User: The target is a phasin domain-containing protein from Paraburkholderia.

Target sequence: MSPRPGERDAAFPVELDPSFIRVSMDMWRKATDMQIPLHDAFKIHFMERRKSLLEGFEKTGKAWLAMLRAMKPTSNASELVALRADIEEFVRWAEDGLETLARLGSGHDA

Starting minibinder: MTPEELLERLKEAFERILELLEAAEKPNGSPSSSPTSMFIRILKKLLRIIEENEVSEEHLEELLEANDDLEDEFEDAYEAMRPYRE

In silico complex, binder last:
Amino acid sequence: MSPRPGERDAAFPVELDPSFIRVSMDMWRKATDMQIPLHDAFKIHFMERRKSLLEGFEKTGKAWLAMLRAMKPTSNASELVALRADIEEFVRWAEDGLETLARLGSGHDA
Amino acid sequence: MTPEELLERLKEAFERILELLEAAEKPNGSPSSSPTSMFIRILKKLLRIIEENEVSEEHLEELLEANDDLEDEFEDAYEAMRPYRE
């Protein structure tokens, strides 16, 4: 039984945002130490569903920001500002990943 | 449809995703630079804030819908790997 990942591996590293790949691989490594069958499933489908996951992360983060924006400042205003900044950084990460996927898919095959 | 029911569903959905991500992330070590660590930290803070504040039904519904979409992607991955589990 010959493995054939070599032909697919070259396309895989070139098409993907490096920071998204790093997060995915870190998730797979830690999960493998706990439950290999479940996290093997995540690895395979995570790689094939990257766009949908990034769109989900972006939608979720923007919904979080809309909720926080509707809240009025209280005695915990500094905590809410820090949380908003964290969410904005997370949304920016997801948007950057989507832009990378779009650029790779739209004609930068090189 | 009540705000309390929506909040409980959202909390359960957040906790489900948190369990998955925390299993994938080191419990200690990295600073908050990893996207997985950021998501975990954000979810924990959101869970507390949503429980402590009045959040409109419309916002709770939006959060639940977005989270349901994300959870569906994780569940689809889990189910697709069922033949490989023993």

Advisor: The structures and binding effects that follow may be plausible, but all are computed rather than measured.

User: With the starting binder as the template, how would a mutant carrying I42->M/R48->K fare?

Advisor: It is predicted to be on par with the template. Both positions lie in the binder's second helix. Methionine keeps the isoleucine's contacts with target W64, D86, I87 and F90 and adds L83, while lysine loses the arginine's salt bridge to target E79. These effects may cancel, or both may be small.

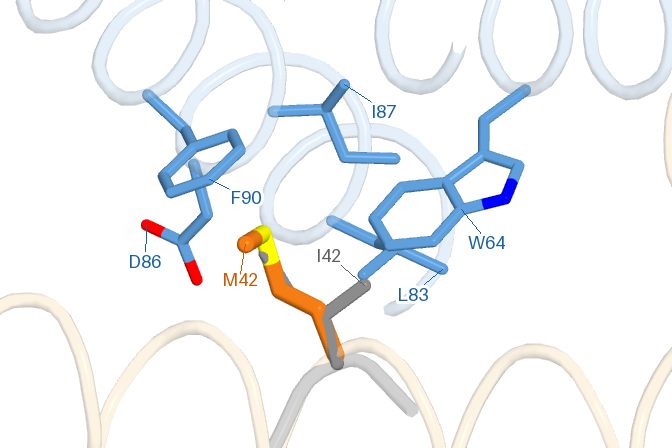
I42->M near target W64, L83, D86, I87 and F90, with the old side chain gray, the new one orange and target residues blue. Throughout, dashed lines are the polar contacts of just the one model drawn; only those that persist from model to model count as bonds in the text.

User: What would K26->I/D69->L do to complex formation?

Advisor: It is predicted to be essentially unaffected. In a binder loop, I26 just grazes target D26, where lysine had no lasting partner. In the third helix, L69 lies against target K59 but gives up the aspartate's salt bridge, which therefore seems dispensable in this pairing.

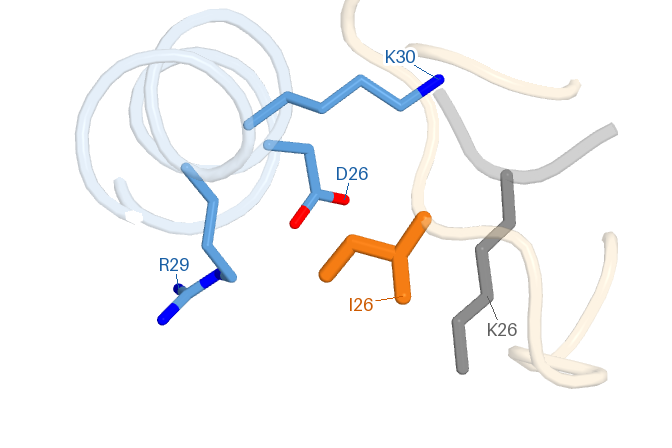
K26->I with target D26, R29 and K30.

User: Would E62->I/N67->M tighten or loosen the grip?

Advisor: Neither, by prediction. On the binder's third helix, isoleucine only brushes target A63, as glutamate did. Methionine rests against target W64, whereas asparagine grazed target T60. The added hydrophobic contact brings no clear benefit, so the template stays.

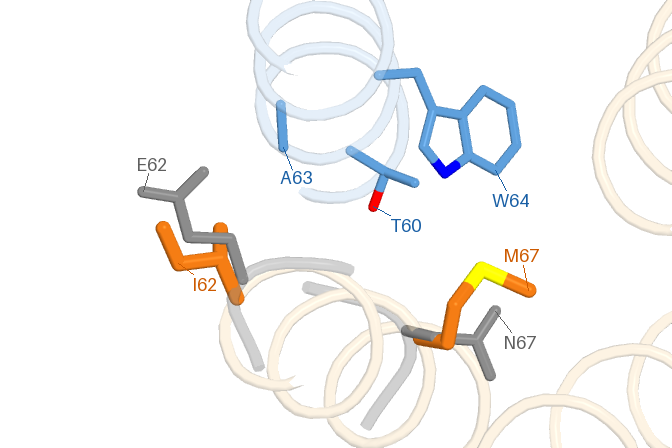
N67->M and E62->I with target T60, A63 and W64.

User: How would L46->V/N53->H compare with the template?

Advisor: It is predicted to fare far better, and becomes the new template. In the second helix, the smaller valine keeps target W64 but loses L83. In the following loop, histidine keeps the asparagine's contact with target M71 and adds T74. The binder also repositions, and its L63 leaves target M67. Less bulk at 46 may let the helix settle better, or the histidine ring may cover M71 better; this mutant cannot separate the two.

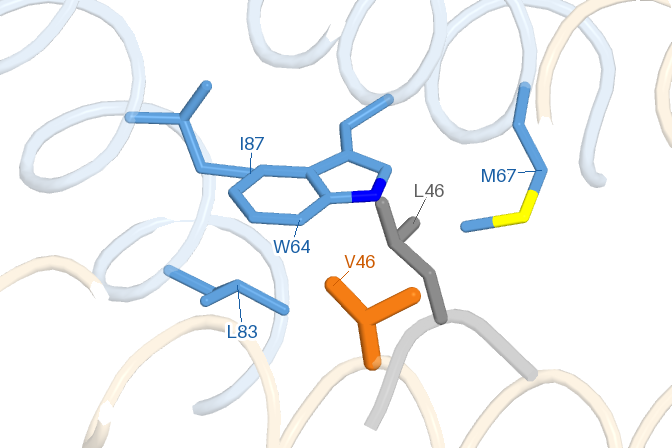
L46->V with target W64, M67, L83 and I87.

User: How would complex formation respond to K45->I/D76->E?

Advisor: It is predicted to be disfavoured, so the template stands. Isoleucine in the second helix still meets target L83 but cannot form the lysine's salt bridge with target D86. Glutamate in the third helix keeps the aspartate's bridge to target R49 and also lies along that side chain. The lost charge at 45 is the likelier culprit, though it is not isolated.

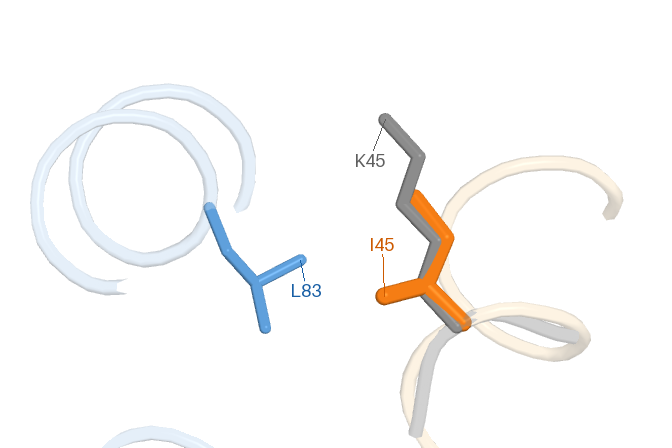
K45->I with target L83.

User: What would K26->R/P35->A do to the grip?

Advisor: It is expected to loosen, and both replacements are dropped. Binder residue 26 moves from the like-charged target R22 to V14, which hardly suggests a penalty. Alanine at 35, early in the second helix, still touches target W93, but binder F39 loses target T60. Proline's rigid ring may suit the tryptophan better or hold the helix in place, though either replacement could be responsible.

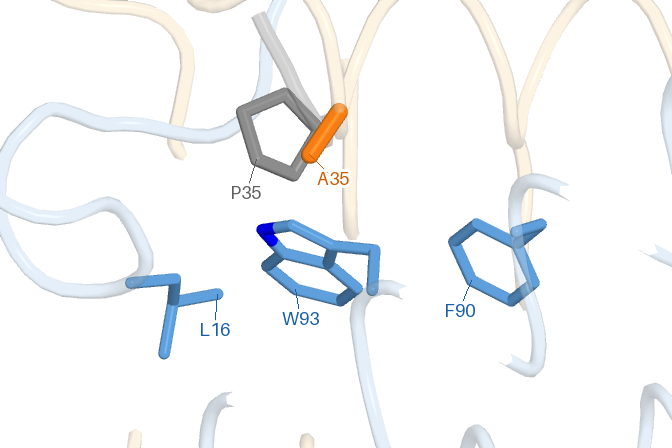
P35->A with target L16, F90 and W93.

User: Were the binder to carry K45->R/I49->V, how would it fare?

Advisor: The prediction is better than the template, and both replacements carry forward. Arginine keeps the lysine's contact with target L83 and its salt bridge to D86. One helical turn along, valine keeps target M71 and exchanges L80 for M67. Arginine's broad charged group may engage the aspartate better, or the smaller valine may fit better between the methionines. Neither earns the credit alone.

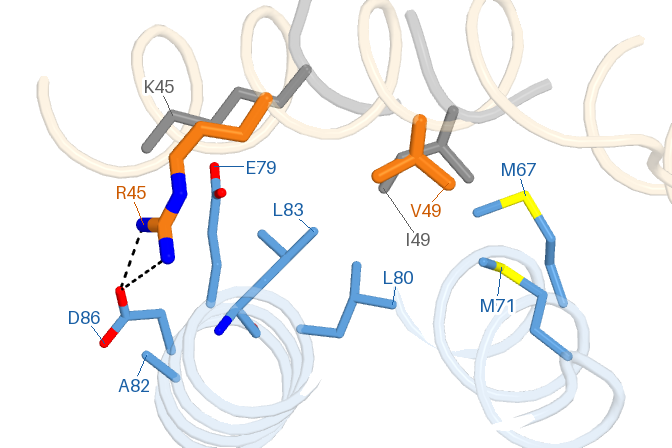
I49->V and K45->R with target M67, M71, E79, L80, A82, L83 and D86.

User: What is the outlook for complex formation with L43->I?

Advisor: It is predicted to be disfavoured, so leucine stays. Both side chains touch target W64 from the second helix, and the repositioned mutant even gains contacts elsewhere, including binder Y84 with target F42. Contacts therefore do not explain the loss. Isoleucine branches closer to the backbone, which may suit this helix or the tryptophan less well.

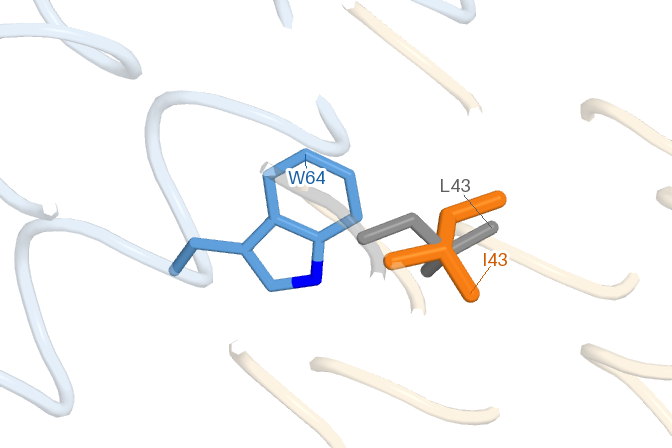
L43->I with target W64.

User: Would L63->M tighten or loosen the grip?

Advisor: It is predicted to tighten it, making this mutant the template. From the binder's third helix, leucine touches target A63 and W64; methionine keeps both and also reaches target M67. As the only replacement, it takes the credit. Its long, flexible, unbranched side chain probably follows this hydrophobic surface more closely.

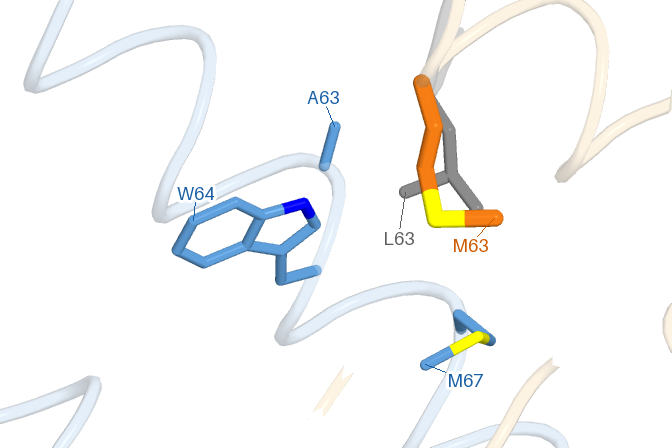
L63->M with target A63, W64 and M67.

User: How would P83->A fare against that template?

Advisor: About equally, by prediction. The proline, near the end of the third helix, has no lasting target partner, and alanine only skims target K30. Binder A66 loses its backbone hydrogen bond to target T60, at no evident cost. The template is unchanged.

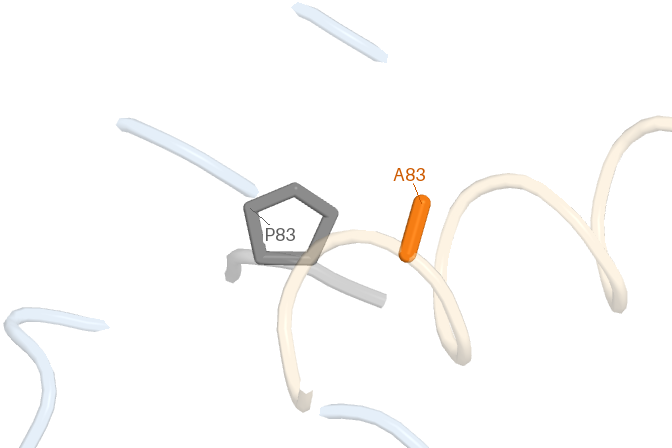
P83->A, with no target residue close enough to be drawn.

User: Would A77->V affect complex formation?

Advisor: No clear effect is predicted. Alanine in the third helix lightly touches target W28 and R49, whereas valine sits against target S24. The hydrogen bond from binder A66 is again absent. There seems to be room for a slightly larger side chain, but no reward for it.

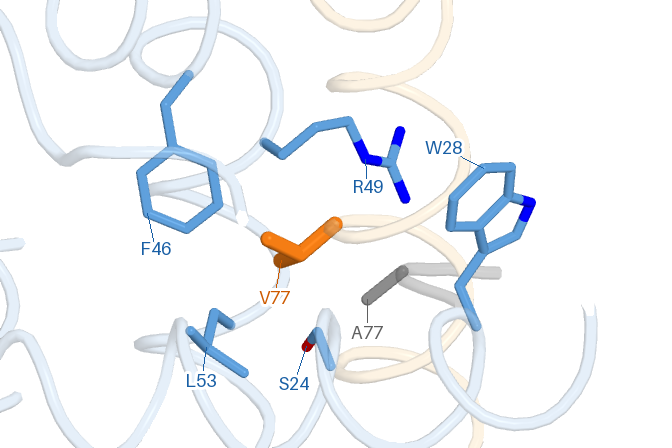
A77->V with target S24, W28, F46, R49 and L53.

User: Would D72->W/E75->Y strengthen or weaken the hold?

Advisor: Neither is expected. Both third-helix acids lack stable target contacts. Tryptophan reaches target R4, and tyrosine meets target F12, P13 and L16. These lie near the target's N-terminus, which may be too mobile to repay the extra contact, so the aromatics are not kept.

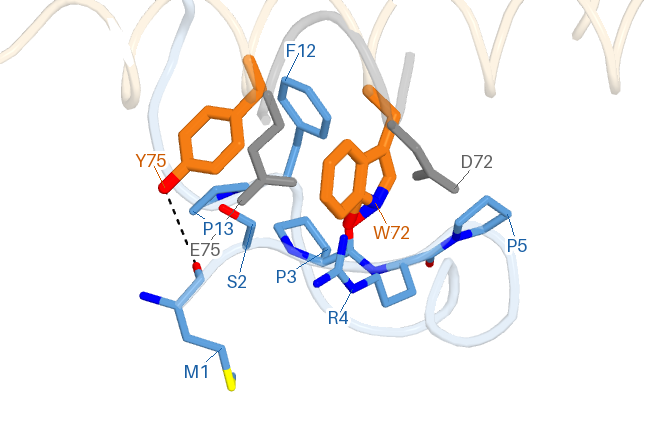
E75->Y and D72->W with target M1, S2, P3, R4, P5, F12 and P13.

User: Where would H59->S/E73->V stand?

Advisor: Its predicted binding is level with the template's. Early in the third helix, serine keeps target M67 but loses the histidine's contact with target A66. Valine touches target S52 and L53 just as glutamate does, suggesting that the charge at 73 matters little.

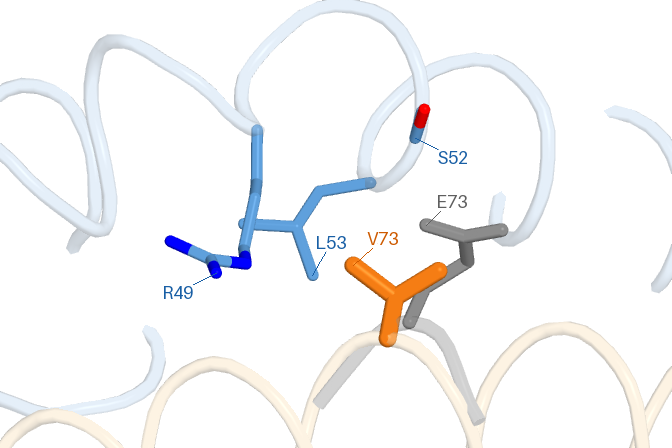
E73->V with target R49, S52 and L53.

User: What would I42->L/E73->V do to complex formation?

Advisor: It is predicted to stay much the same. Leucine retains target W64, D86 and I87 and adds F90, while valine again keeps target S52 and L53. Together with the earlier methionine, this suggests that binder position 42 accepts several medium-sized hydrophobic side chains.

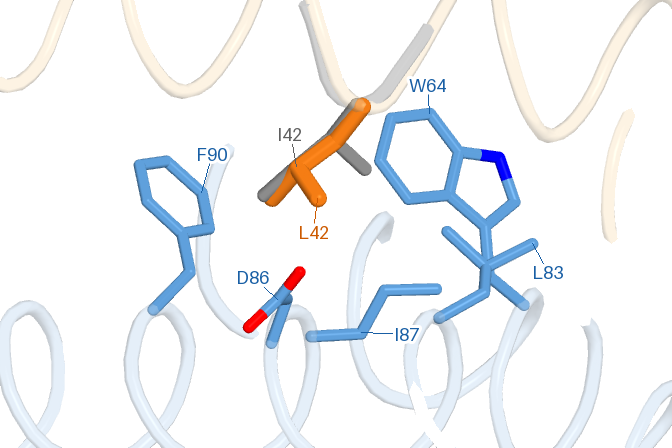
I42->L with target W64, L83, D86, I87 and F90.

User: Would E71->P/E75->V tighten or loosen the grip?

Advisor: It is predicted to loosen it greatly, and the mutant is discarded. Neither position has a lasting target contact before or after. Yet the binder reseats: among other changes, its E65 loses a salt bridge to target K59, its M38 leaves target E89, and its V49 trades target M67 for L80. Proline lacks the backbone NH that a helix needs, and valine is a poor helix former, so distortion of the third helix is a plausible cause.

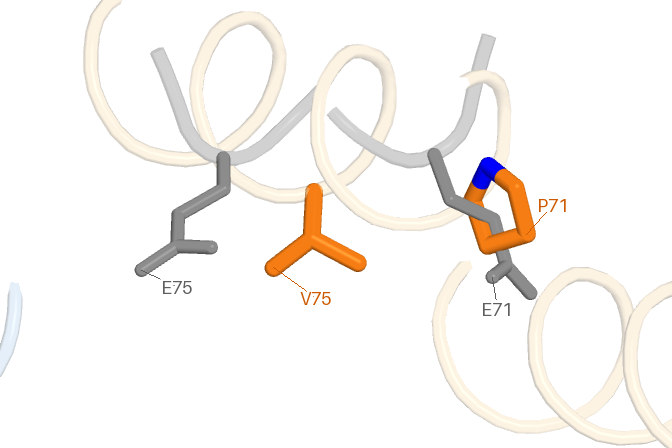
E75->V and E71->P, with no target residue close enough to be drawn.

User: Were the binder to carry H53->N/M63->W, how would it fare?

Advisor: Far worse than the template, by prediction, so both are dropped. Asparagine still touches target M71, but tryptophan keeps only target W64, losing the methionine's contacts with A63 and M67. Binder V49 also leaves target M67, and binder E65 loses its bridge to target K59. The rigid ring may be too bulky here. However, returning to asparagine undoes part of an earlier successful pair and may share the blame.

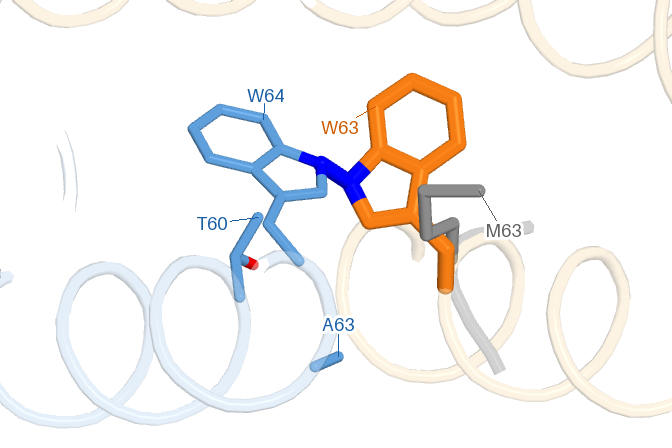
M63->W with target T60, A63 and W64.

User: How would E71->L/Y78->F affect complex formation?

Advisor: It is predicted to be largely unaffected. Leucine, like glutamate, has no lasting target contact. Phenylalanine meets target F20, where tyrosine had no steady partner, and binder M81 and Y84 gain target M27, all without clear benefit. Tolerance of helix-friendly leucine at 71 fits the idea that the proline mutant suffers from backbone disruption rather than from losing that charge.

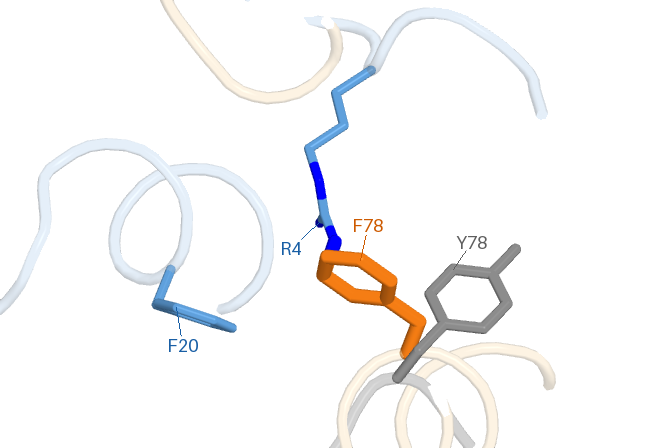
Y78->F with target R4 and F20.

User: Which design is best overall?

Advisor: The template carrying K45->R/L46->V/I49->V/N53->H/L63->M. It is predicted to bind far better than the starting binder, with a confidently modelled interface.

Final sequence: MTPEELLERLKEAFERILELLEAAEKPNGSPSSSPTSMFIRILKRVLRVIEEHEVSEEHLEEMLEANDDLEDEFEDAYEAMRPYRE

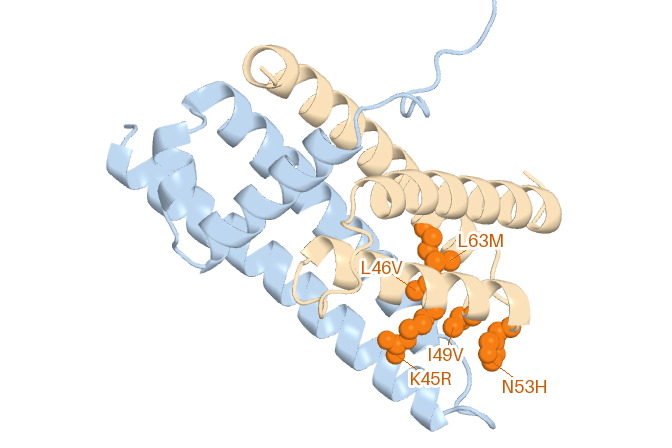
The whole final complex, with the target pale blue, the binder pale orange and side chains that differ from the start as orange spheres.

User: What does this target want from a binder?

Advisor: The predictions favor two helices covering the hydrophobic surface around target W64. Binder F39, I42, L43, V46 and M63 all meet that tryptophan, and shape matters: leucine is preferred to isoleucine at 43 and methionine to leucine at 63, while 42 is more permissive. Small valines at 46 and 49 and histidine at 53 belong to the favoured combinations, with the latter two covering target M71.

Around this core, the models favor keeping proline at 35 against target W93 and a positive side chain at 45 facing target D86, although both lessons come from paired replacements. Binder L70 and F74 provide hydrophobic cover for target F57, and M81 and Y84 for target F42. Acids at 65, 69 and 76 pair with target K59 and R49, though the one at 69 appears replaceable.

The predictions argue against helix-disrupting residues in the middle of the third helix and, probably, a bulky aromatic at 63. Extra hydrophobic contacts at the margins bring no clear gain; the predicted improvements come from modest changes in and beside the patch formed by target W64, M67 and M71.